# Changing a minibinder against a DUF5615 domain-containing protein

The target is a DUF5615 domain-containing protein.

Target sequence: MRCETVRTIAFSDLGEDIRTSLQGHRWLVIKGSELPQATAALAFSELEDVLVVVDHRGIDVEEGLWMRAVHLLLVWDVDEAIALQETSGITKVMATDQPVELLLW

Starting binder: RKIVEEMKGKEVKAEVENYMYDEDGLLFKVALKVEVDGVEYNFYGLPINKDYVNVMVRQGNKLVEDFIITKKELEEMVDKIEELASQ

In silico complex, binder last:
């Protein structure tokens, strides 16, 4: 059973007013394919009240400034997660086979 | 786990903000807000696969602790924290 007190919003669902769209949400999910648009559209410093999740499964991870703003990176493979955890500035890389809809709220 | 051990003897408040059980009735996902002597933490238990859950403990956006446990251990941990909060 799901509870609606902890909420997630996808980057693709953000409206024109980013701050208003984020109100009431704790998690922001960005697909790896959306990173160019998200980097262009978001001032990551303005996202202090949300946890930023990047779902990079199925796309090769490219280094970039977004890595410093990401609180959780999702990958498919444990060996990939370990390697990225050791070499990137991302604080948490998680290997999971669960769909993001089941992983978050 | 270190943070749960450190709760002993302190003032603990806990609120389960969200949870989900799998098809077998095992707790596999949880968002838990815990206050220890006035310091607020968020515990997020997120599923890795059918057997394991990754628990992240955050203070604000800062990752404080991170560990992997079974679904059964997840429920035991939540029960323990709630027990400490009731004293």
């Amino acid at each position: 059973m799901r509870c609606e007190t902890v909420r997630t919003i996808a980057f693709s669902d953000l409206g024109e007013d980013i701050r208003t769209s984020l109100q009431g949400h704790r998690w922001l999910v960005i697909k790896g394919s959306e990173l160019p648009q998200a980097t262009a559209a978001l001032a990551f410093s303005e996202l202090e009240d949300v946890l930023v999740v990047v779902d990079h499964r199925g796309i090769d991870v490219e280094e970039g400034l977004w890595m410093r703003a990401v609180h959780l990176l999702l990958v498919w493979d444990v060996d990939e997660a370990i390697a990225l955890q050791e070499t990137s500035g991302i604080t948490k890389v998680m290997a999971t086979d669960q769909p993001v809809e089941l992983l978050l709220w | 786990r270190k943070i749960v051990e450190e709760m002993k003897g302190k003032e603990v408040k806990a609120e389960v903000e969200n949870y989900m059980y799998d098809e077998d009735g095992l707790l596999f996902k949880v968002a838990l807000k815990v206050e220890v002597d006035g310091v607020e933490y968020n515990f997020y238990g997120l599923p890795i696969n059918k057997d394991y859950v990754n628990v992240m403990v955050r203070q604000g956006n800062k990752l404080v602790e991170d560990f992997i446990i079974t679904k059964k251990e997840l429920e035991e941990m939540v029960d323990k924290i709630e027990e400490l909060a009731s004293q």

All structures are predictions, and each change's effect on binding is computed rather than measured.

## 1. What does R58W do?

R58W is predicted to strengthen binding. On binder strand 4, the arginine rests against target L51 and hydrogen-bonds to the backbone of target H71. Tryptophan gives up that bond but lies against target L51, H71 and T91, so its broad ring probably suits this patch better than a flexible, charged chain. Binder N42 also gains a hydrogen bond to target R26, and binder L63 meets target T91. This mutant becomes the reference.

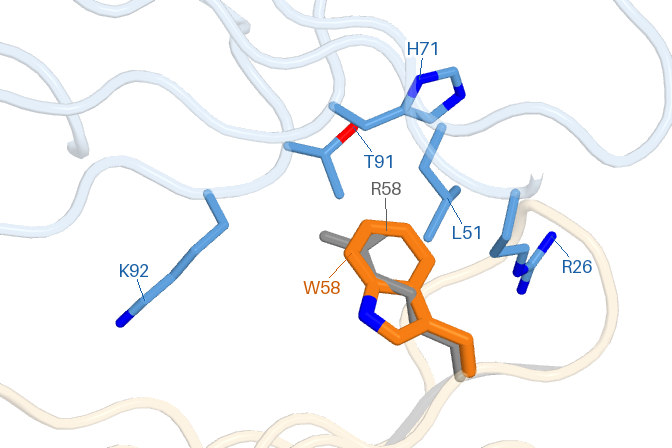
R58W beside target R26, L51, H71, T91 and K92, with the old side chain gray, the new one orange and target residues blue. Each close-up shows one of several predicted models, with close polar atoms joined by dashes; the discussion ignores those that don't recur across predictions.

## 2. How does N61R compare?

N61R leaves predicted binding about the same, and the reference stays. The binder's loop asparagine hydrogen-bonds to target R26 and to the target backbone at L47 and V50. Arginine keeps only the L47 bond, but still touches target L51 and H71 and adds D49, which may offset the loss.

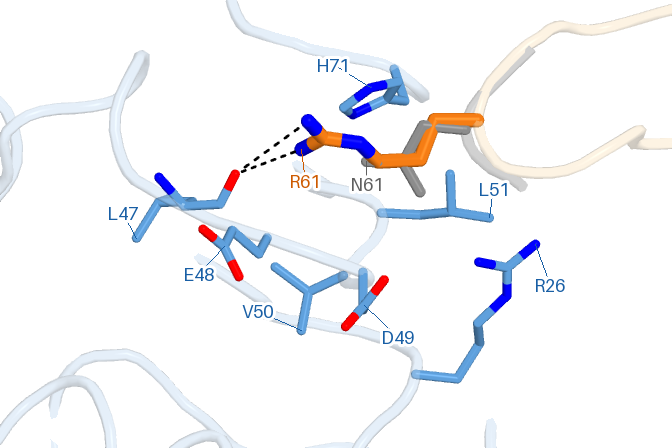
N61R near target R26, L47, D49, V50, L51 and H71.

## 3. What happens with V30W and A31L?

With V30W and A31L, the modelled interface deteriorates sharply, and neither is kept. On binder strand 2, A31 sits against target V6 and W105, whereas leucine reaches only W105. Binder V30 grazes target W105, and its replacement has no lasting contact. Among other shifts, binder K29 loses its bond to the backbone of target L104, and binder Y44 leaves target W105. Added bulk may disturb the fit here, though either change could be responsible.

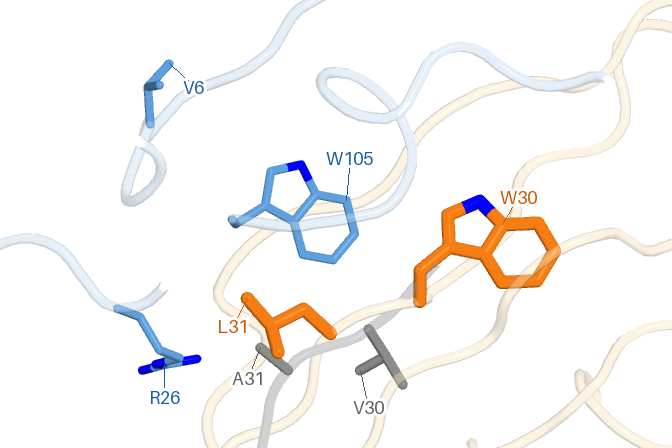
A31L and V30W with target V6, R26 and W105.

## 4. What follows from E17N, I48L and N54E?

Together, E17N, I48L and N54E are computed to be roughly neutral, so the reference stands. Binder position 17 moves from target V6 to C3. Binder position 48 trades backbone hydrogen bonds to target T96 and D97 for contact with M94, and binder P47 also loses its T96 bond. Binder E54 turns a hydrogen bond with target K92 into a salt bridge. Gains and losses may cancel.

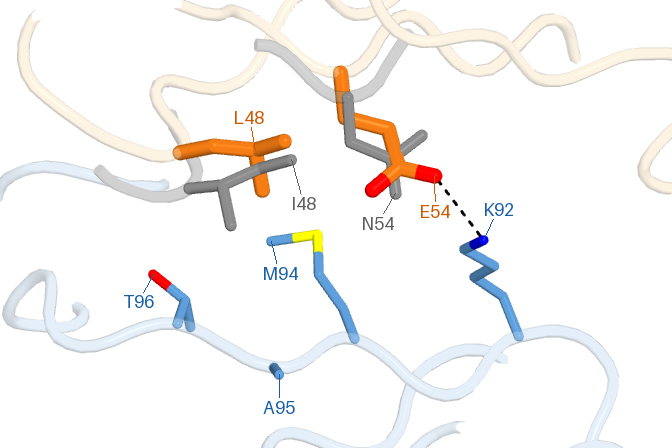
I48L and N54E alongside target K92, M94, A95 and T96.

## 5. How do M20R and I48M fare?

The modelled interaction gets stronger with M20R and I48M, and both enter the reference. Binder position 20 only brushes target L102, before and after. Binder M48, on strand 3, makes the same backbone hydrogen bonds to target T96 and D97 as isoleucine. The contacts do not explain the gain, and neither change can be credited alone.

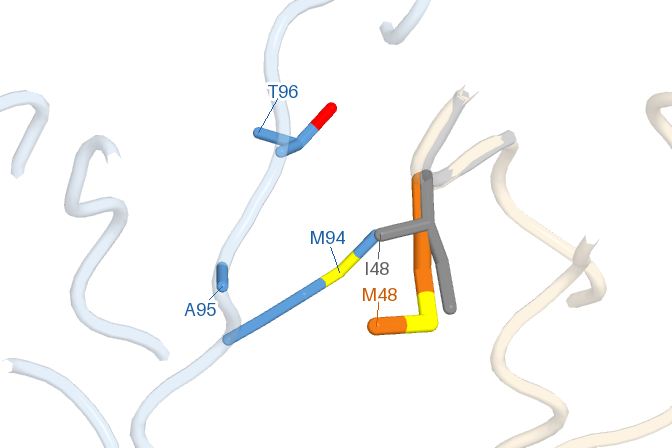
I48M next to target M94, A95 and T96.

## 6. What is the effect of L46V and W58F?

The L46V and W58F mutant is predicted to bind more weakly and is set aside. On binder strand 3, valine keeps leucine's contacts with target M94 and L103 but falls short of W105. Binder F58 retains target L51 and H71 and gains W27, but loses T91. Both side chains are still hydrophobic, so their smaller size may be the problem.

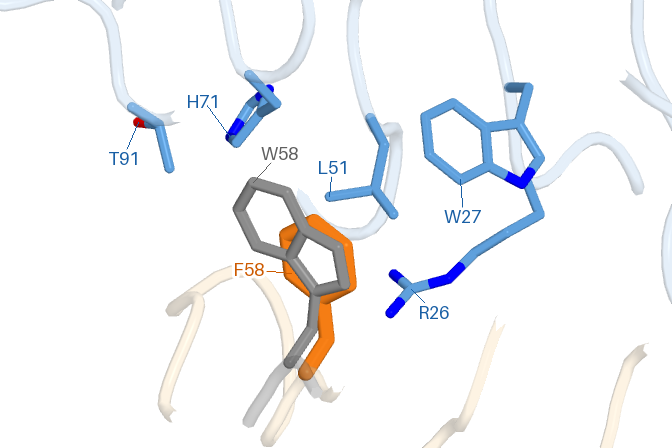
W58F among target R26, W27, L51, H71 and T91.

## 7. What do E17D, A31Q and L63K do together?

E17D, A31Q and L63K are computed to be highly unfavorable and are dropped. On binder strand 1, E17 hydrogen-bonds to target C3 and T5 and touches V6, while aspartate only skims C3 and E4. Binder Q31 still meets target V6 and W105, but brings a larger, polar group to a hydrophobic spot, a plausible cost. Binder K63 exchanges leucine's packing against target T91 for a bond to its backbone and contact with K92.

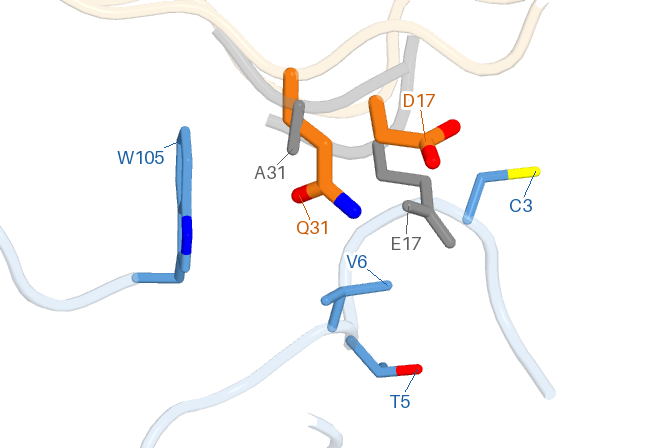
E17D and A31Q with target C3, T5, V6 and W105.

## 8. How does the binder respond to E17Q, L46F and D66M?

E17Q, L46F and D66M are predicted to weaken binding greatly, and the reference is unchanged. Binder Q17 loses the hydrogen bonds to target C3 and T5. Binder F46 touches target W27 in place of W105, which also loses binder Y44. On binder strand 5, M66 reaches target M94 but cannot form aspartate's salt bridge with target K92. Any of these losses could contribute.

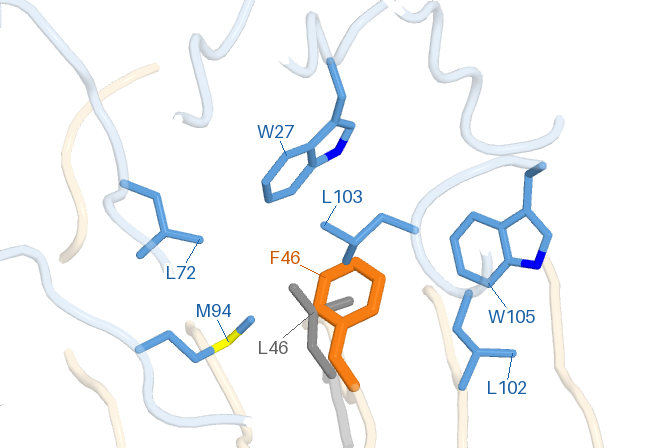
L46F amid target W27, L72, M94, L103 and W105.

## 9. What comes of W58Y, L63K and D66E?

The modelled interaction becomes much weaker with W58Y, L63K and D66E, so none is retained. Binder Y58 leaves target L51 and H71 for K92 and a bond to the T91 backbone. Binder K63 adds hydrogen bonds to target Q85 and T91, while binder E66 loses the salt bridge to target K92 despite keeping its charge. The whole binder also shifts, making individual effects hard to separate.

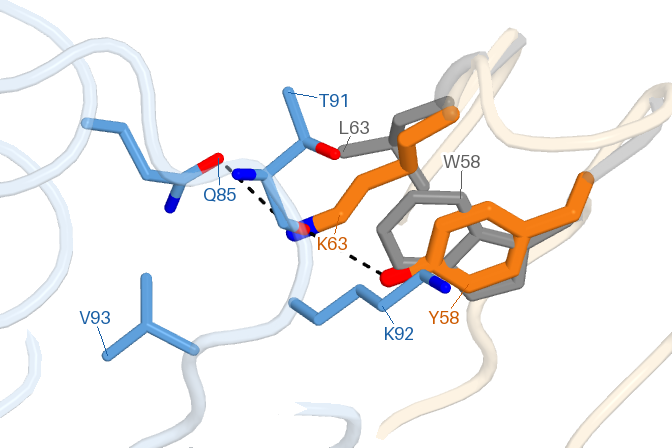
W58Y and L63K near target Q85, T91, K92 and V93, with the old binder laid onto the new pose.

## 10. Where do E17D, R20V and G60P lead?

E17D, R20V and G60P make little difference to predicted binding and are not adopted. Binder D17 keeps the hydrogen bond to target T5 but loses C3 and V6. Binder V20 gives up only a faint contact with target L102, and binder P60 preserves the loop's backbone bond to target R26. A new salt bridge from binder E15 to target R2 may compensate. E17D is thus tolerated in at least this combination.

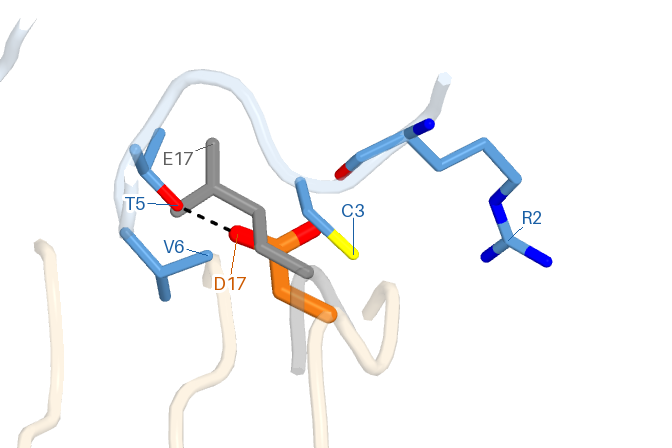
E17D beside target R2, C3, T5 and V6.

## 11. What about A31G, N42L and M48S?

The mutant with A31G, N42L and M48S is predicted to bind far more weakly and is discarded. Without alanine's methyl group, binder G31 loses target V6 and scarcely reaches W105. Binder L42 touches target R26 but cannot replace asparagine's hydrogen bond, and binder S48 loses the backbone bonds to target T96 and D97. The binder settles differently, perhaps because several footholds loosen at once.

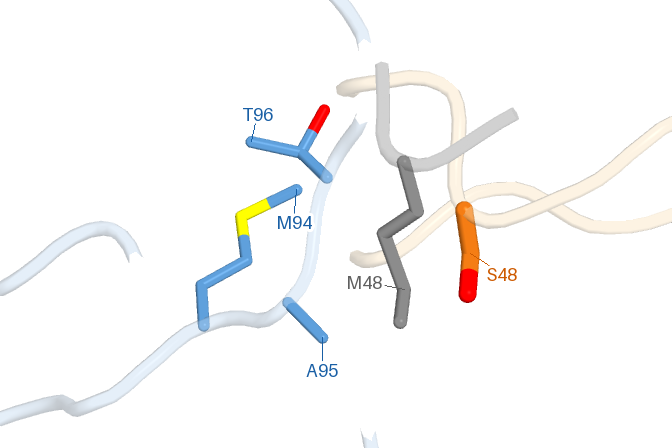
M48S by target M94, A95 and T96.

## 12. How do E17Y, L46F and K50R affect the design?

E17Y, L46F and K50R are computed to be unfavorable, so the reference holds. Binder Y17 lies against target E4 and V6 without glutamate's bonds to C3 and T5. Binder F46 keeps leucine's partners and adds target W27 and L72, while binder loop position 50 stays at the fringe of target Q98. Binder N42 loses its bond to target R26. The lost hydrogen bonds may outweigh the extra packing.

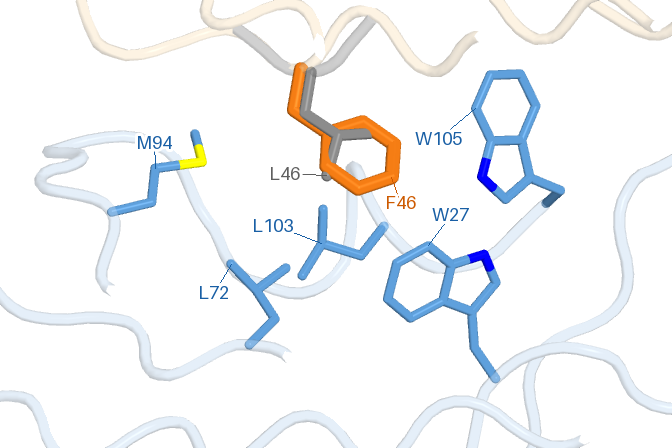
L46F with target W27, L72, M94, L103 and W105.

## 13. What happens with N61T?

With N61T, the modelled interaction is about as strong as before, and the change is not kept. Binder T61 touches target D49, L51 and H71 but lacks asparagine's hydrogen bonds to target R26, L47 and V50. Together with N61R, this suggests that those bonds are dispensable.

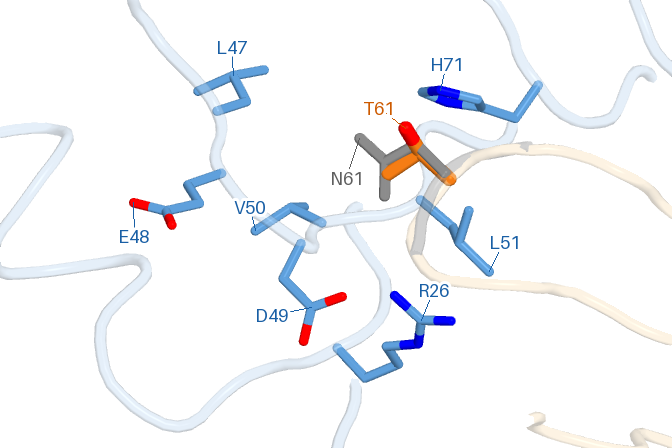
N61T near target R26, L47, D49, V50, L51 and H71.

## 14. What do V16I, P47L and E75K bring?

The modelled interface improves with V16I, P47L and E75K, and this mutant becomes the reference. Binder I16 just reaches target C3, and binder position 75, on helix 2, makes no persistent target contact. Binder L47 keeps the backbone bond to target T96 and contact with Q98, but loses L103. These contacts offer no clear reason for the gain. Leucine generally suits a strand better than proline, but that change is not tested alone.

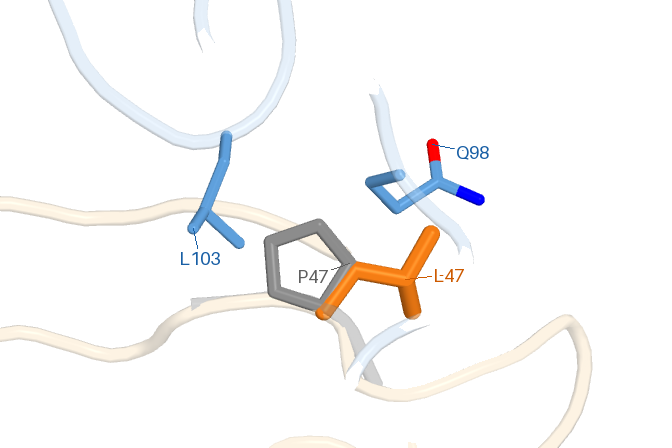
P47L beside target Q98 and L103.

## 15. How do E17I, K29P and M48A compare?

E17I, K29P and M48A are predicted to weaken binding and are left behind. Binder K29 hydrogen-bonds to the target backbone at L102 and L104 and leans on W105. Proline loses all of this and may also distort strand 2. Binder Y44 and L46 part from target W105 too. Closer contact of binder I17 with target E4 and T5, and an added backbone bond from binder A48 to target T96, apparently do not compensate.

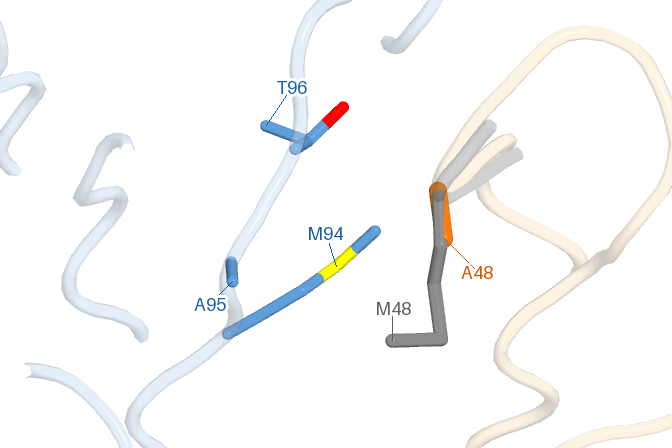
M48A alongside target M94, A95 and T96.

## 16. What is the effect of N54D?

N54D is computed to be about neutral, and the reference keeps asparagine. On binder strand 4, aspartate replaces the hydrogen bond to target K92 with a salt bridge and still touches target M94. The cost of drawing a charge away from water may offset the added attraction.

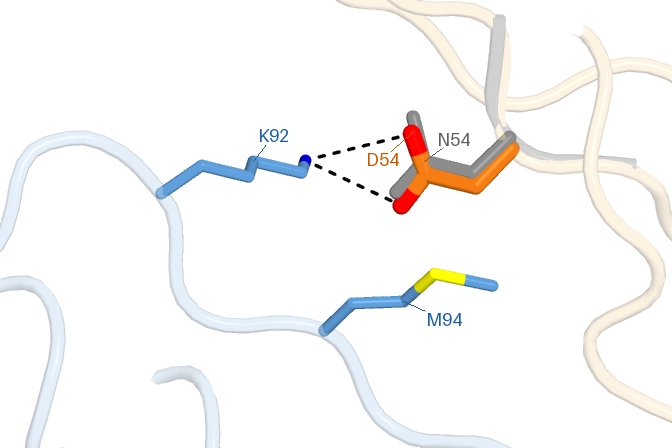
N54D with target K92 and M94.

## 17. What follows from M56D, W58V and N61R?

The modelled interface deteriorates greatly under M56D, W58V and N61R, and none goes forward. Binder position 56 leaves target L72 for a hydrogen bond to H71 and a salt bridge with K92. Binder V58 loses target T91 and hardly reaches L51 and H71, while binder R61 turns toward target L47 and D49. Since N61R alone is neutral in an earlier reference, lost hydrophobic packing on strand 4 is the likelier cause.

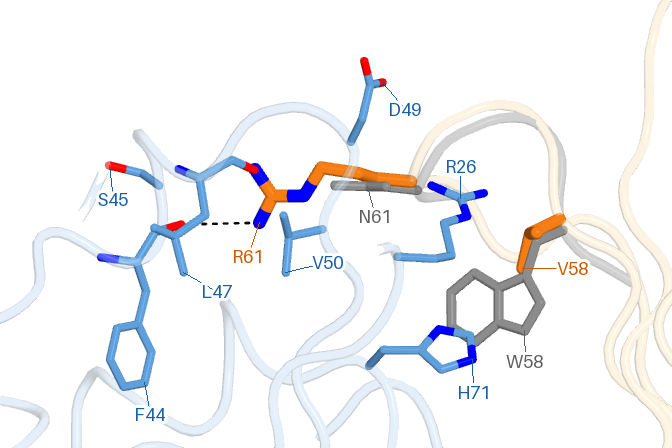
N61R and W58V among target R26, L47, D49, V50 and H71.

## 18. How does N18D fare?

N18D leaves the modelled interaction essentially as strong and is not adopted. On binder strand 1, aspartate stays against target W105 and adds a hydrogen bond to it. Binder K29 gains contact with target L104 while binder A31 loses target V6, so these small shifts may balance.

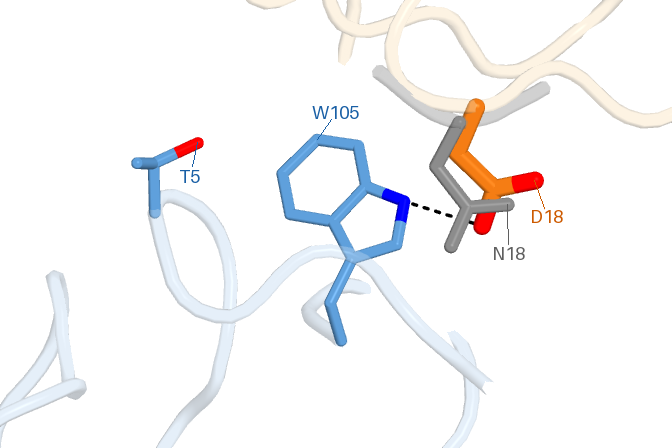
N18D next to target T5 and W105.

## 19. What does Y19V do?

The Y19V mutant is predicted to bind about as tightly as the reference, which stays. Binder Y19 only grazes target M1, and valine makes no stable contact, so there is probably little to lose at this part of strand 1.

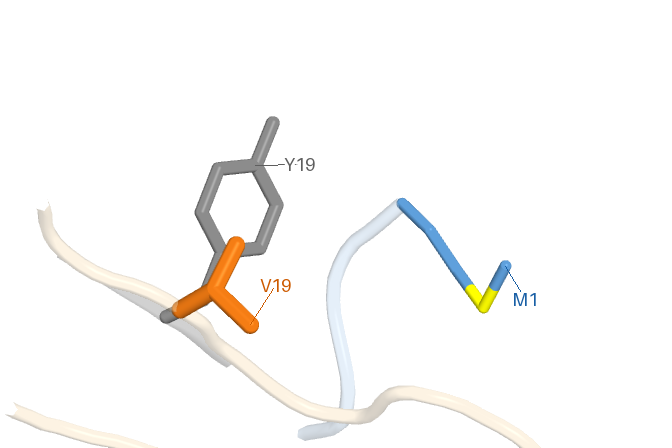
Y19V near target M1.

## Which design comes out best?

The best design is mutant 14, which carries V16I, M20R, P47L, I48M, R58W and E75K. It is predicted to bind far more tightly than the starting binder, and its interface is modelled with confidence.

Final binder: RKIVEEMKGKEVKAEIENYRYDEDGLLFKVALKVEVDGVEYNFYGLLMNKDYVNVMVWQGNKLVEDFIITKKELKEMVDKIEELASQ

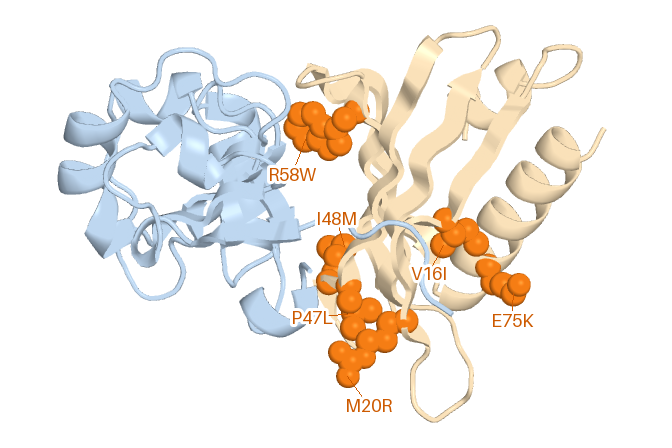
The final complex, with the target pale blue, the binder pale orange and side chains that differ from the start as orange spheres.

## What does this target want from a binder?

The predictions favor a sheet that lays well-fitted hydrophobic side chains against the target. The clearest preference is tryptophan at binder position 58, covering target L51, H71 and T91, the only gain traced to a single change. Nearby, binder M56 meets target L72, and binder L63 meets target T91 and K92.

Around target W105, the favored binder has a small A31, an aromatic Y44, a medium-sized L46 and a K29 that bonds to the target backbone. Every mutant altering position 29, 31 or 46 is computed to be unfavorable, though each carries other changes too. Polar support comes from binder N42 and Y44 at target R26, binder N54 and D66 at target K92, and the backbone of binder L47 and M48 at target T96 and D97.

Binder positions 18, 19, 54 and 61 tolerate the single changes tried, and an added hydrogen bond or salt bridge there brings no clear predicted gain. The predictions argue against combinations that shrink binder W58, resize A31 or L46, put proline at 29 or a charge at 56, or break the salt bridge made by D66.